# Designing a minibinder against a Psychrosphaera DUF3630 protein

The target, a DUF3630 domain-containing protein from Psychrosphaera: MKLDFKYQLINDDNIIKVNVDPQPDWDEFEQFVDLFLENEGVTRISQDLGMDRHQVRYRKGDKQFILQYEHYSNSIWIERDF

The starting minibinder, 93 residues long: SPEEREELEKLLRRLRKVFEVNPNQSREDIERSVEFLIDHVVKVARGRGASEEELERLREELEREALEIIDQGPGLEELADRIAELMREIVYQ

Structure prediction before any mutation:
């Protein structure tokens, strides 16, 4: 079943918090990633999948970013990837 | 319990996906994934009433057996299968 995610980006100091509705679980996070990258018009550089976390690196213009998910806190955020 | 077994099988499917997505991961990454499963199995044993001494022995044995499997150098698919068998021996009791 394909989920229809909505999200908001909230700048908070040096990170961007990502509020996603409905909140994806570990199995659903990849579907959110696909939607996010398409909506932002960017492509995936690489990914790092773990039992308790996901990291997806992408490029927007001349800058690189990391979209991150941490399972225990259900936290999703974006950082610059220098 | 059936709930414990269902949850373990969910985590075992997760392990297989992690290996599938990261076919060239480091040994350290493999060990971290396996330790996540050991933590879960120890939690199941704690819920069944195991003493702290029993839990420490269980963790040590699971870590030892898992490292032996990893040291044998199987491909990731076989590694996932053998780790799964190890965890099931405890949870399916």
């Amino acid at each position: 079943m394909k989920l229809d995610f909505k999200y908001q980006l909230i700048n908070d100091d040096n990170i961007i918090k990502v509020n996603v509705d409905p909140q994806p679980d570990w199995d659903e996070f990849e579907q959110f990633v696909d939607l996010f990258l398409e909506n932002e018009g960017v492509t995936r550089i690489s990914q790092d999948l773990g039992m308790d976390r996901h990291q997806v690196r992408y490029r927007k213009g001349d800058k690189q970013f990391i979209l991150q998910y941490e399972h225990y806190s259900n936290s999703i955020w974006i950082e610059r990837d220098f | 319990s059936p709930e414990e077994r269902e949850e373990l099988e969910k985590l075992l499917r997760r392990l297989r996906k992690v290996f599938e997505v990261n076919p060239n991961q480091s040994r350290e990454d493999i060990e971290r994934s396996v330790e996540f499963l050991i933590d879960h199995v120890v939690k199941v044993a704690r819920g069944r009433g195991a003493s702290e001494e029993e839990l420490e022995r269980l963790r040590e044995e699971l870590e030892r057996e898992a490292l032996e499997i990893i040291d044998q150098g199987p491909g990731l698919e076989e590694l996932a299968d053998r780790i799964a068998e190890l965890m099931r021996e405890i949870v399916y009791q």

The site on the target combines helical residues (W26, D27, E30), a strand (Q47, D48, L49) and loop residues (G50, M51, D52, H71, Y72). The binder faces it with helix 1, helix 2 and the loop between them.

All structures and binding effects here are computed, not measured. Each design is made from, and compared with, the best one so far, called the parent sequence. Substitutions are always in the binder.

## 1. Position 18

The substitution is V to L at position 18, in helix 1, where valine rests against target W26, L49, G50 and M51. The variant is predicted to lose affinity.

Leucine touches the same residues, but binder N22 loses its hydrogen bond to the target's L49 backbone. The extra bulk may push the neighboring loop away. Valine stays.

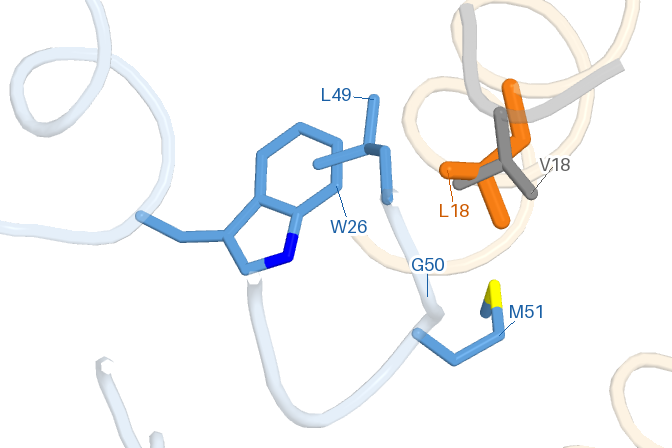
V to L at position 18, with the old side chain in gray, the new in orange, and target W26, L49, G50 and M51 in blue. Here and below, any dashes link polar atoms that lie close in one sampled model; the discussion ignores those that don't recur across predictions.

## 2. Position 14

Next is R to Y at position 14, in helix 1. Arginine lies against target W26 and M51 and hydrogen-bonds to the M51 backbone. For predicted binding, the substitution is about neutral.

Tyrosine keeps both neighbors, adds target L49 and H71, and bonds to the G50 backbone instead. Binder K10 takes over from K17 and V18 against target W26. Gains and losses seem to cancel, and arginine stays.

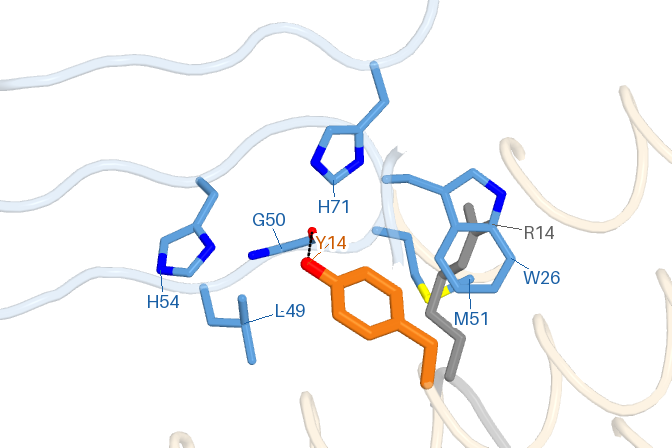
R to Y at position 14, with target W26, L49, G50, M51 and H71.

## 3. Position 22

N to R at position 22 replaces the loop residue that hydrogen-bonds to the target's L49 backbone. In the model, the binder appears to hold about as tightly.

Arginine trades that bond for a salt bridge with target D48, apparently an even exchange. The parent sequence stands.

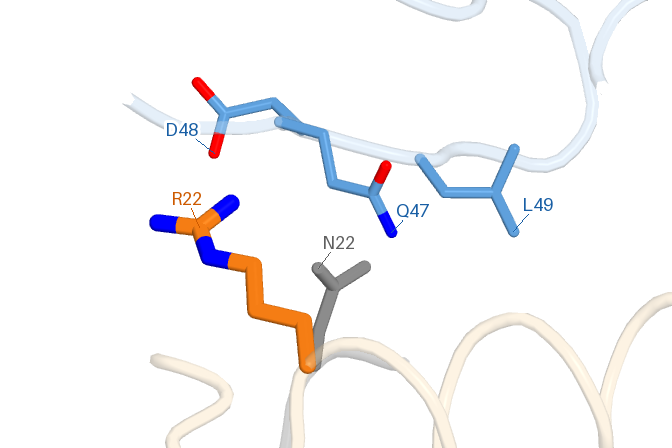
N to R at position 22, beside target Q47, D48 and L49.

## 4. Position 22

N to S at position 22 replaces the same partner of target L49. Per the model, this probably enhances recognition.

Serine keeps the backbone bond, and binder Q25 also bonds there. Salt bridges join binder K17 to target E30 and binder R32 to target D52. The shorter side chain may let the binder settle closer. This becomes the parent sequence.

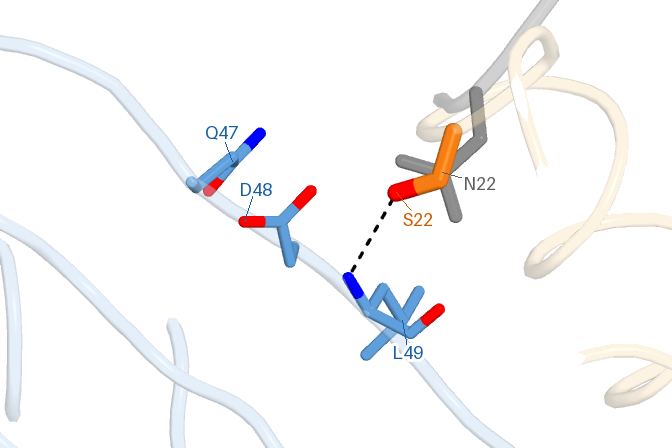
N to S at position 22, beside target Q47, D48 and L49.

## 5. Position 14

Consider R to P at position 14. Arginine touches target W26 and M51 and now forms a salt bridge with D27. Frankly, the modelled mutant looks like a large step backward.

No reliable bound arrangement emerges. Proline lacks arginine's reach and charge and probably distorts helix 1, so it is dropped.

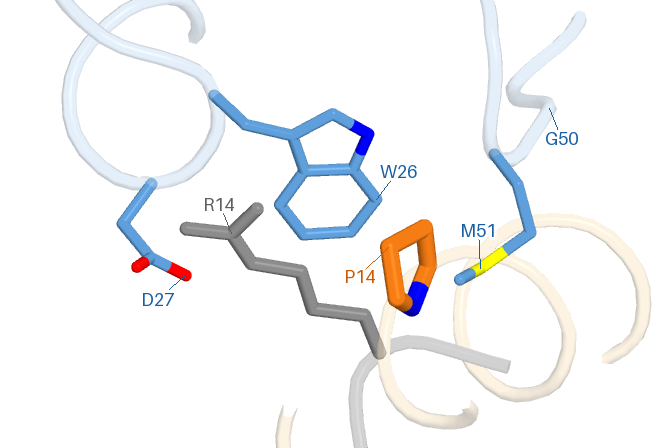
R to P at position 14, laid onto the parent's pose near target W26, D27 and M51.

## 6. Positions 14, 15 and 37

This design combines R to F at position 14, L to I at position 15 and L to M at position 37. All the old residues touch target M51, and arginine also engages W26 and D27. The variant is expected to lose much of its affinity.

The model cannot place it confidently. The missing salt bridge is a plausible cause, but the substitutions cannot be separated. None is kept.

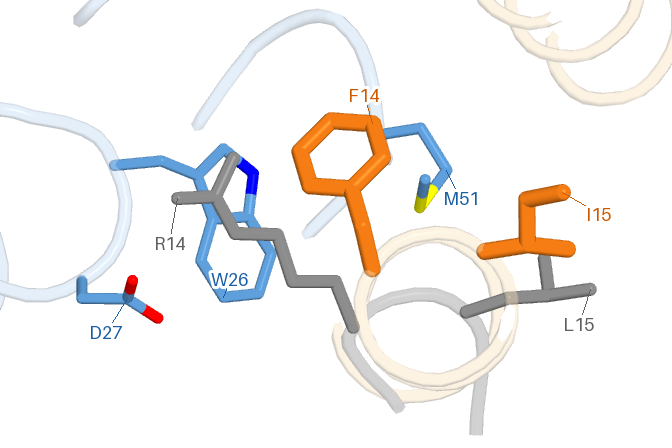
R to F at position 14 and L to I at position 15, laid onto the parent's pose near target W26, D27 and M51.

## 7. Position 36

F to K at position 36 replaces a helix 2 ring that contacts target M51, D52, H71 and Y72. As far as predicted binding goes, this is severely detrimental.

The binding geometry becomes uncertain. Placing a charge against methionine and aromatic rings is probably costly. Lysine is dropped.

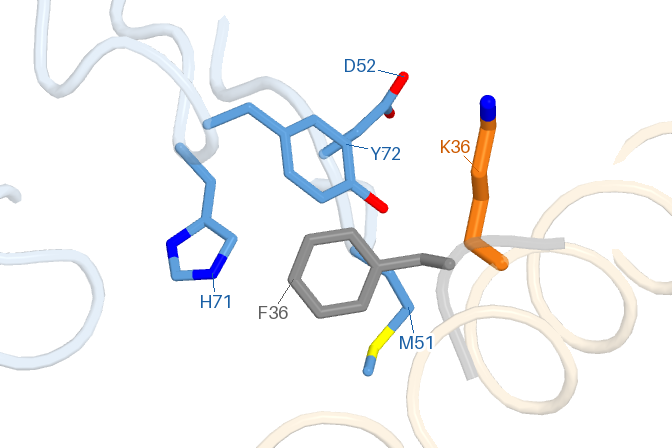
F to K at position 36, with target M51, D52, H71 and Y72.

## 8. Positions 14, 15 and 17

Here we have R to E at position 14, L to I at position 15 and K to H at position 17. Together the old residues cover target W26 and M51 and pair with D27 and E30. The modelled binder appears to bind far less tightly.

No dependable complex results. Glutamate may repel target D27, though its effect is not isolated. The parent sequence stands.

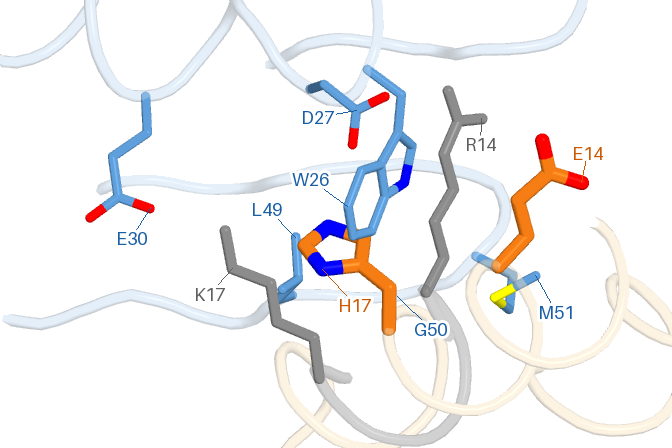
R to E at position 14 and K to H at position 17, laid onto the parent's pose near target W26, D27, E30 and M51.

## 9. Positions 29, 33 and 36

Helix 2 receives D to Q at position 29, S to D at position 33 and F to V at position 36. Binder D29 has no steady partner, S33 touches target M51, and F36 spans target M51, D52, H71 and Y72. Per the model, the combination probably enhances recognition.

Binder Q29 stays free, V36 retains target M51 and D52, and binder D33 hydrogen-bonds to the target's M51 backbone despite the like charge of D52 nearby. That bond may outweigh the lost packing, but no substitution can be credited alone. All enter the parent sequence.

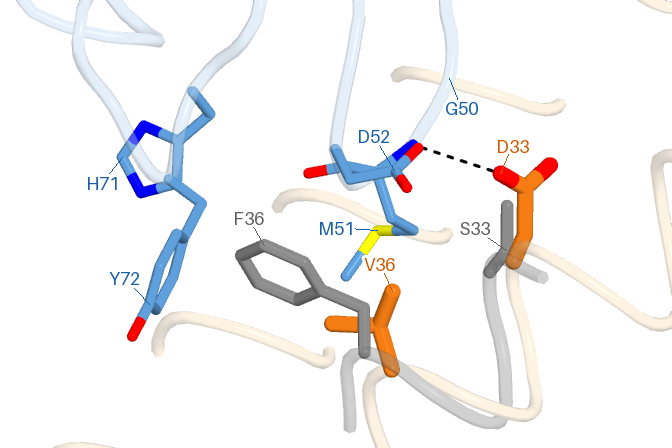
F to V at position 36 and S to D at position 33, with target M51, D52, H71 and Y72.

## 10. Position 18

V to I at position 18 enlarges the residue nestled among target W26, L49, G50 and M51. The prediction looks like a step backward.

Isoleucine has the same partners, so the contacts do not explain the loss. Taken with leucine, it suggests a space sized for valine, which stays.

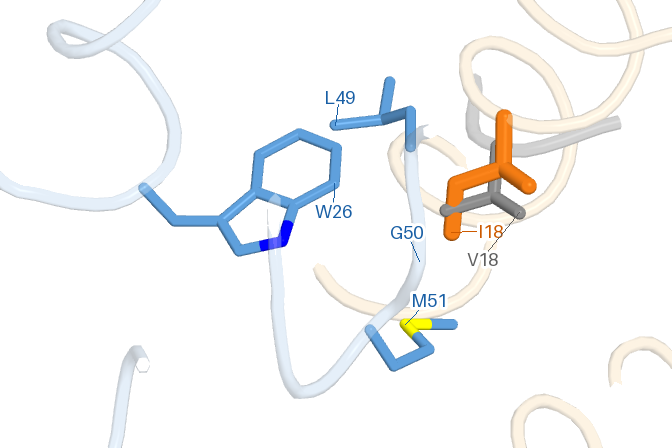
V to I at position 18, among target W26, L49, G50 and M51.

## 11. Positions 14, 25 and 32

This design has R to A at position 14, Q to Y at position 25 and R to Q at position 32. Binder R14 engages target W26, D27 and M51, binder Q25 grazes target L49, and binder R32 sits near the target's like-charged R53. Affinity is predicted to fall sharply.

The binder's placement is unresolved. Truncating R14 is a likely contributor, though unproven here. Nothing carries forward.

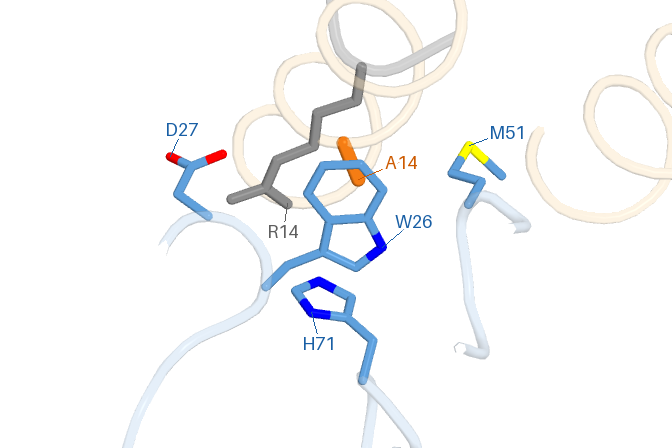
R to A at position 14, with target W26, D27, M51 and H71.

## 12. Positions 17, 25 and 33

Now come K to F at position 17, Q to F at position 25 and D to W at position 33. Lysine contacts target W26, L49 and E30, glutamine brushes L49, and aspartate bonds to the M51 backbone. For computed binding, the set is highly detrimental.

No convincing complex forms. The rings may crowd the interface while removing polar contacts. All are dropped.

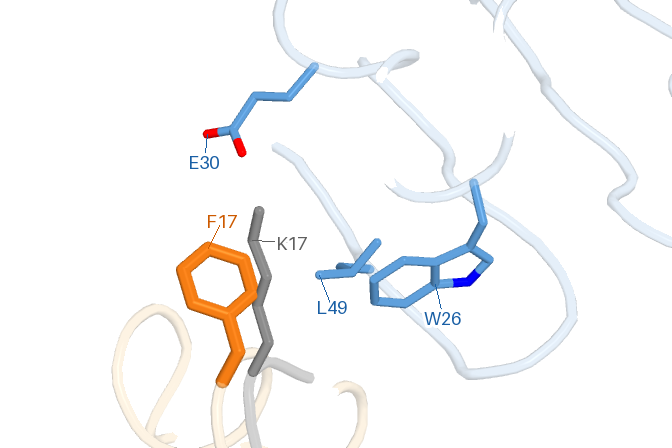
K to F at position 17, laid onto the parent's pose near target W26, E30 and L49.

## 13. Position 90

I to P at position 90 alters a helix 4 residue with no lasting target contact. With it, the modelled binder appears to bind much less tightly.

Proline makes no steady contact either. It may disrupt helix 4 and the fold supporting the interface. Isoleucine stays.

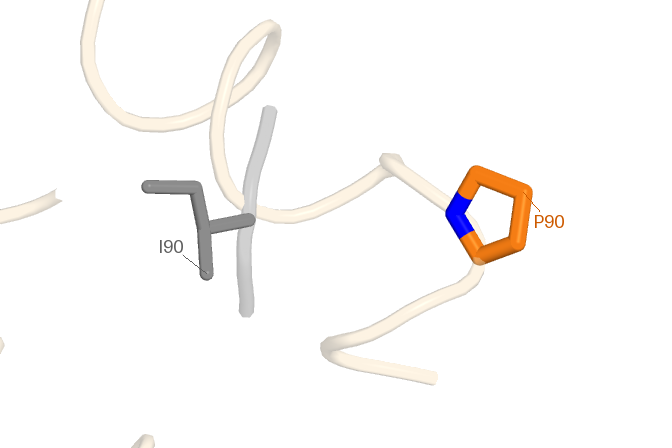
I to P at position 90, with the old binder laid onto the new pose and no target residue close enough to draw.

## 14. Position 17

K to H at position 17 replaces a lysine that lies along target W26 and L49 and pairs with E30. Per the model, recognition probably remains intact.

Histidine keeps the packing and hydrogen-bonds to target E30, apparently an adequate stand-in for the salt bridge. The parent sequence retains lysine.

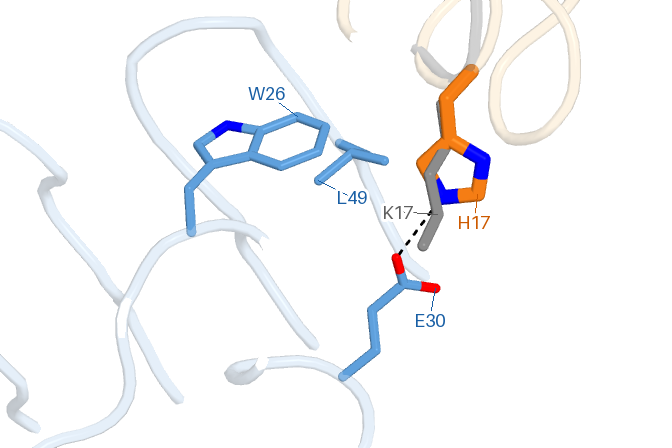
K to H at position 17, with target W26, E30 and L49.

## 15. Position 11

L to Y at position 11 changes a helix 1 residue touching target M51. In the prediction, this mutant looks like an improvement.

Tyrosine also meets target M51, and binder L37 regains a contact with it that lapsed in design 9. The ring may help enclose the methionine. This becomes the parent sequence.

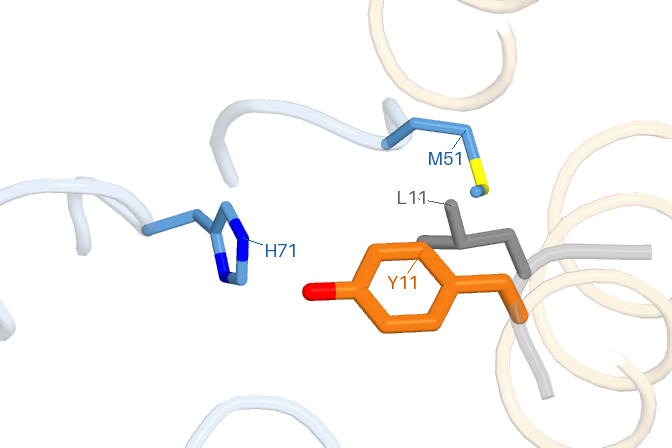
L to Y at position 11, with target M51 and H71.

## 16. Position 14

R to K at position 14 puts another positive residue where arginine engages target W26, M51 and D27. The variant is predicted to lose a great deal of affinity.

Lysine keeps the packing but not the salt bridge, and binder D39 loses a hydrogen bond to target Y72. Arginine's longer reach and forked tip probably matter, so it stays.

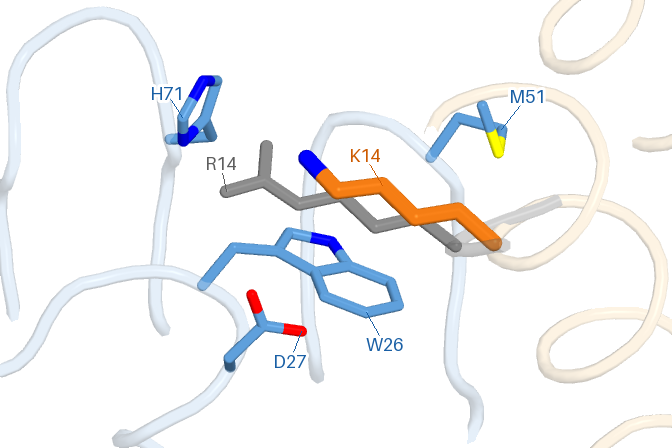
R to K at position 14, with target W26, D27, M51 and H71.

## 17. Positions 18, 21 and 36

This design joins V to I at position 18, V to E at position 21 and V to F at position 36. Between them, these valines cover target W26 and L49 through D52. For predicted binding, the combination is strongly detrimental.

Binder F36 reaches target H71 and Y72 again, but binder E21 approaches the negative target E30, and binder S22 loses its backbone bond. Repulsion may compound the isoleucine penalty seen earlier. None is kept.

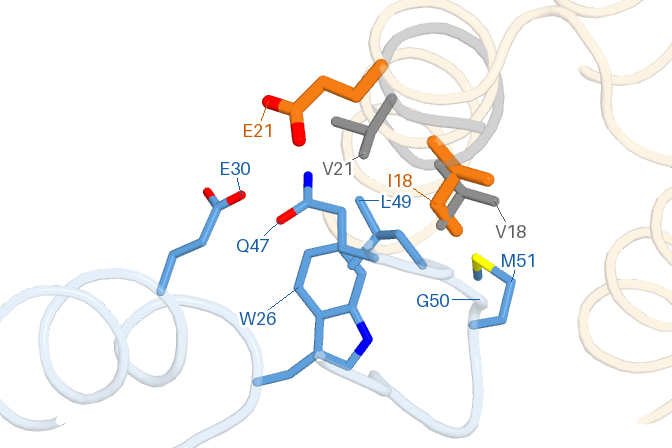
V to I at position 18 and V to E at position 21, with target W26, E30, L49 and M51.

## 18. Position 14

R to Y at position 14 returns, now replacing an arginine that pairs with target D27 besides touching W26 and M51. The modelled binder appears to bind far less tightly.

Tyrosine contacts target W26, L49 and M51, while binder K17 and V18 leave W26. Binder K10 picks up target D27, apparently without compensating. The exchange that breaks even in design 2 may cost more once arginine has its salt bridge. Arginine stays.

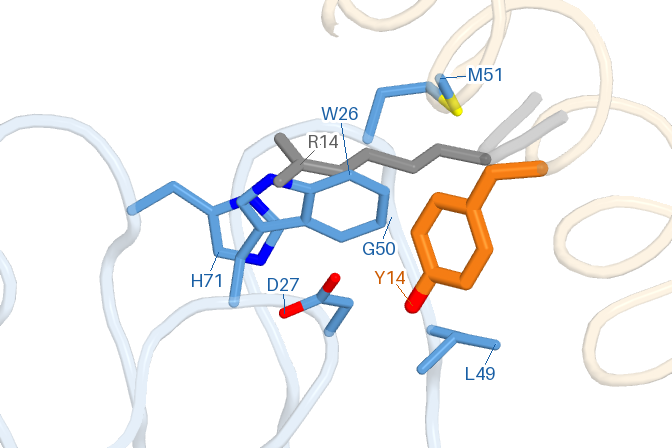
R to Y at position 14, with target W26, D27, L49 and M51.

## 19. Positions 11, 32 and 39

The substitutions are Y to N at position 11, R to L at position 32 and D to S at position 39. Tyrosine rests on target M51, arginine skims D52, and aspartate bonds to Y72. Per the model, they probably impair recognition.

Asparagine hardly reaches target M51, and leucine and serine have no steady partners. A new hydrogen bond from binder Q29 to target R53 seems insufficient to offset these losses. The parent sequence stands.

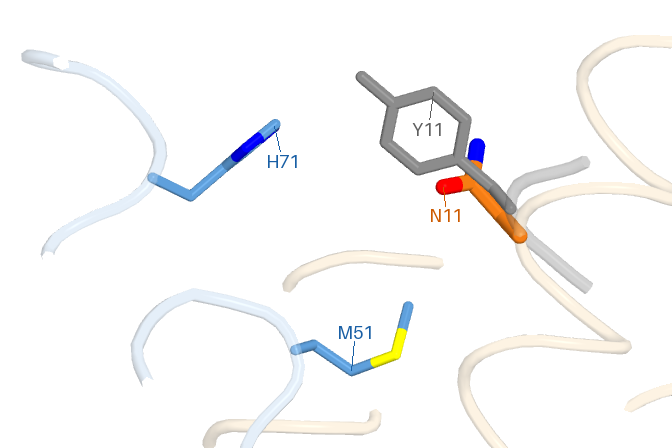
Y to N at position 11, with target M51 and H71.

## What the predictions favor

Design 15 is the best overall, with a confidently modelled interface and far better predicted binding than the start. It carries the new residues Y11, S22, Q29, D33 and V36.

Its sequence: SPEEREELEKYLRRLRKVFEVSPNQSREQIERDVEVLIDHVVKVARGRGASEEELERLREELEREALEIIDQGPGLEELADRIAELMREIVYQ

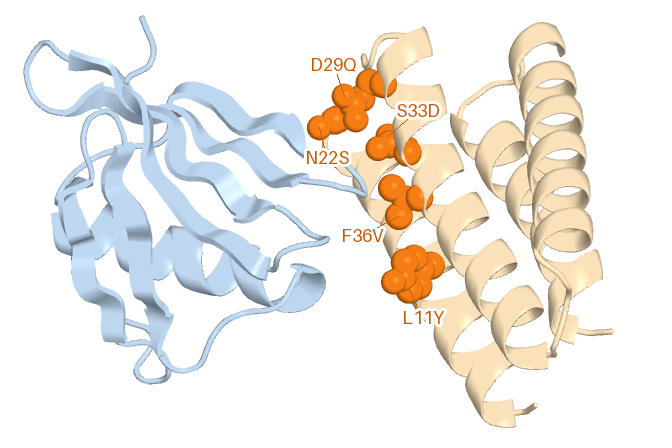
The final complex, with the target pale blue, the binder pale orange and side chains that differ from the start as orange spheres.

The predictions favor surrounding target M51 with nonpolar or aromatic side chains, here binder Y11, L15, V18, V36 and L37. Position 18 prefers valine to its larger relatives, while position 36 accommodates valine or phenylalanine.

Around target W26, they favor residues that both pack and reach an acid: arginine at binder position 14 for target D27, and lysine or histidine at position 17 for target E30. Short polar residues suit the target's exposed backbone, with binder S22 bonding to target L49 and binder D33 to target M51. Binder D39 adds a bond to target Y72, although neither aspartate is tested alone.

The predictions argue against replacing binder R14 in this interface, even with lysine, and against extra bulk at position 18, lysine at position 36, proline in the helices and, more tentatively, acidic residues facing target D27 or E30.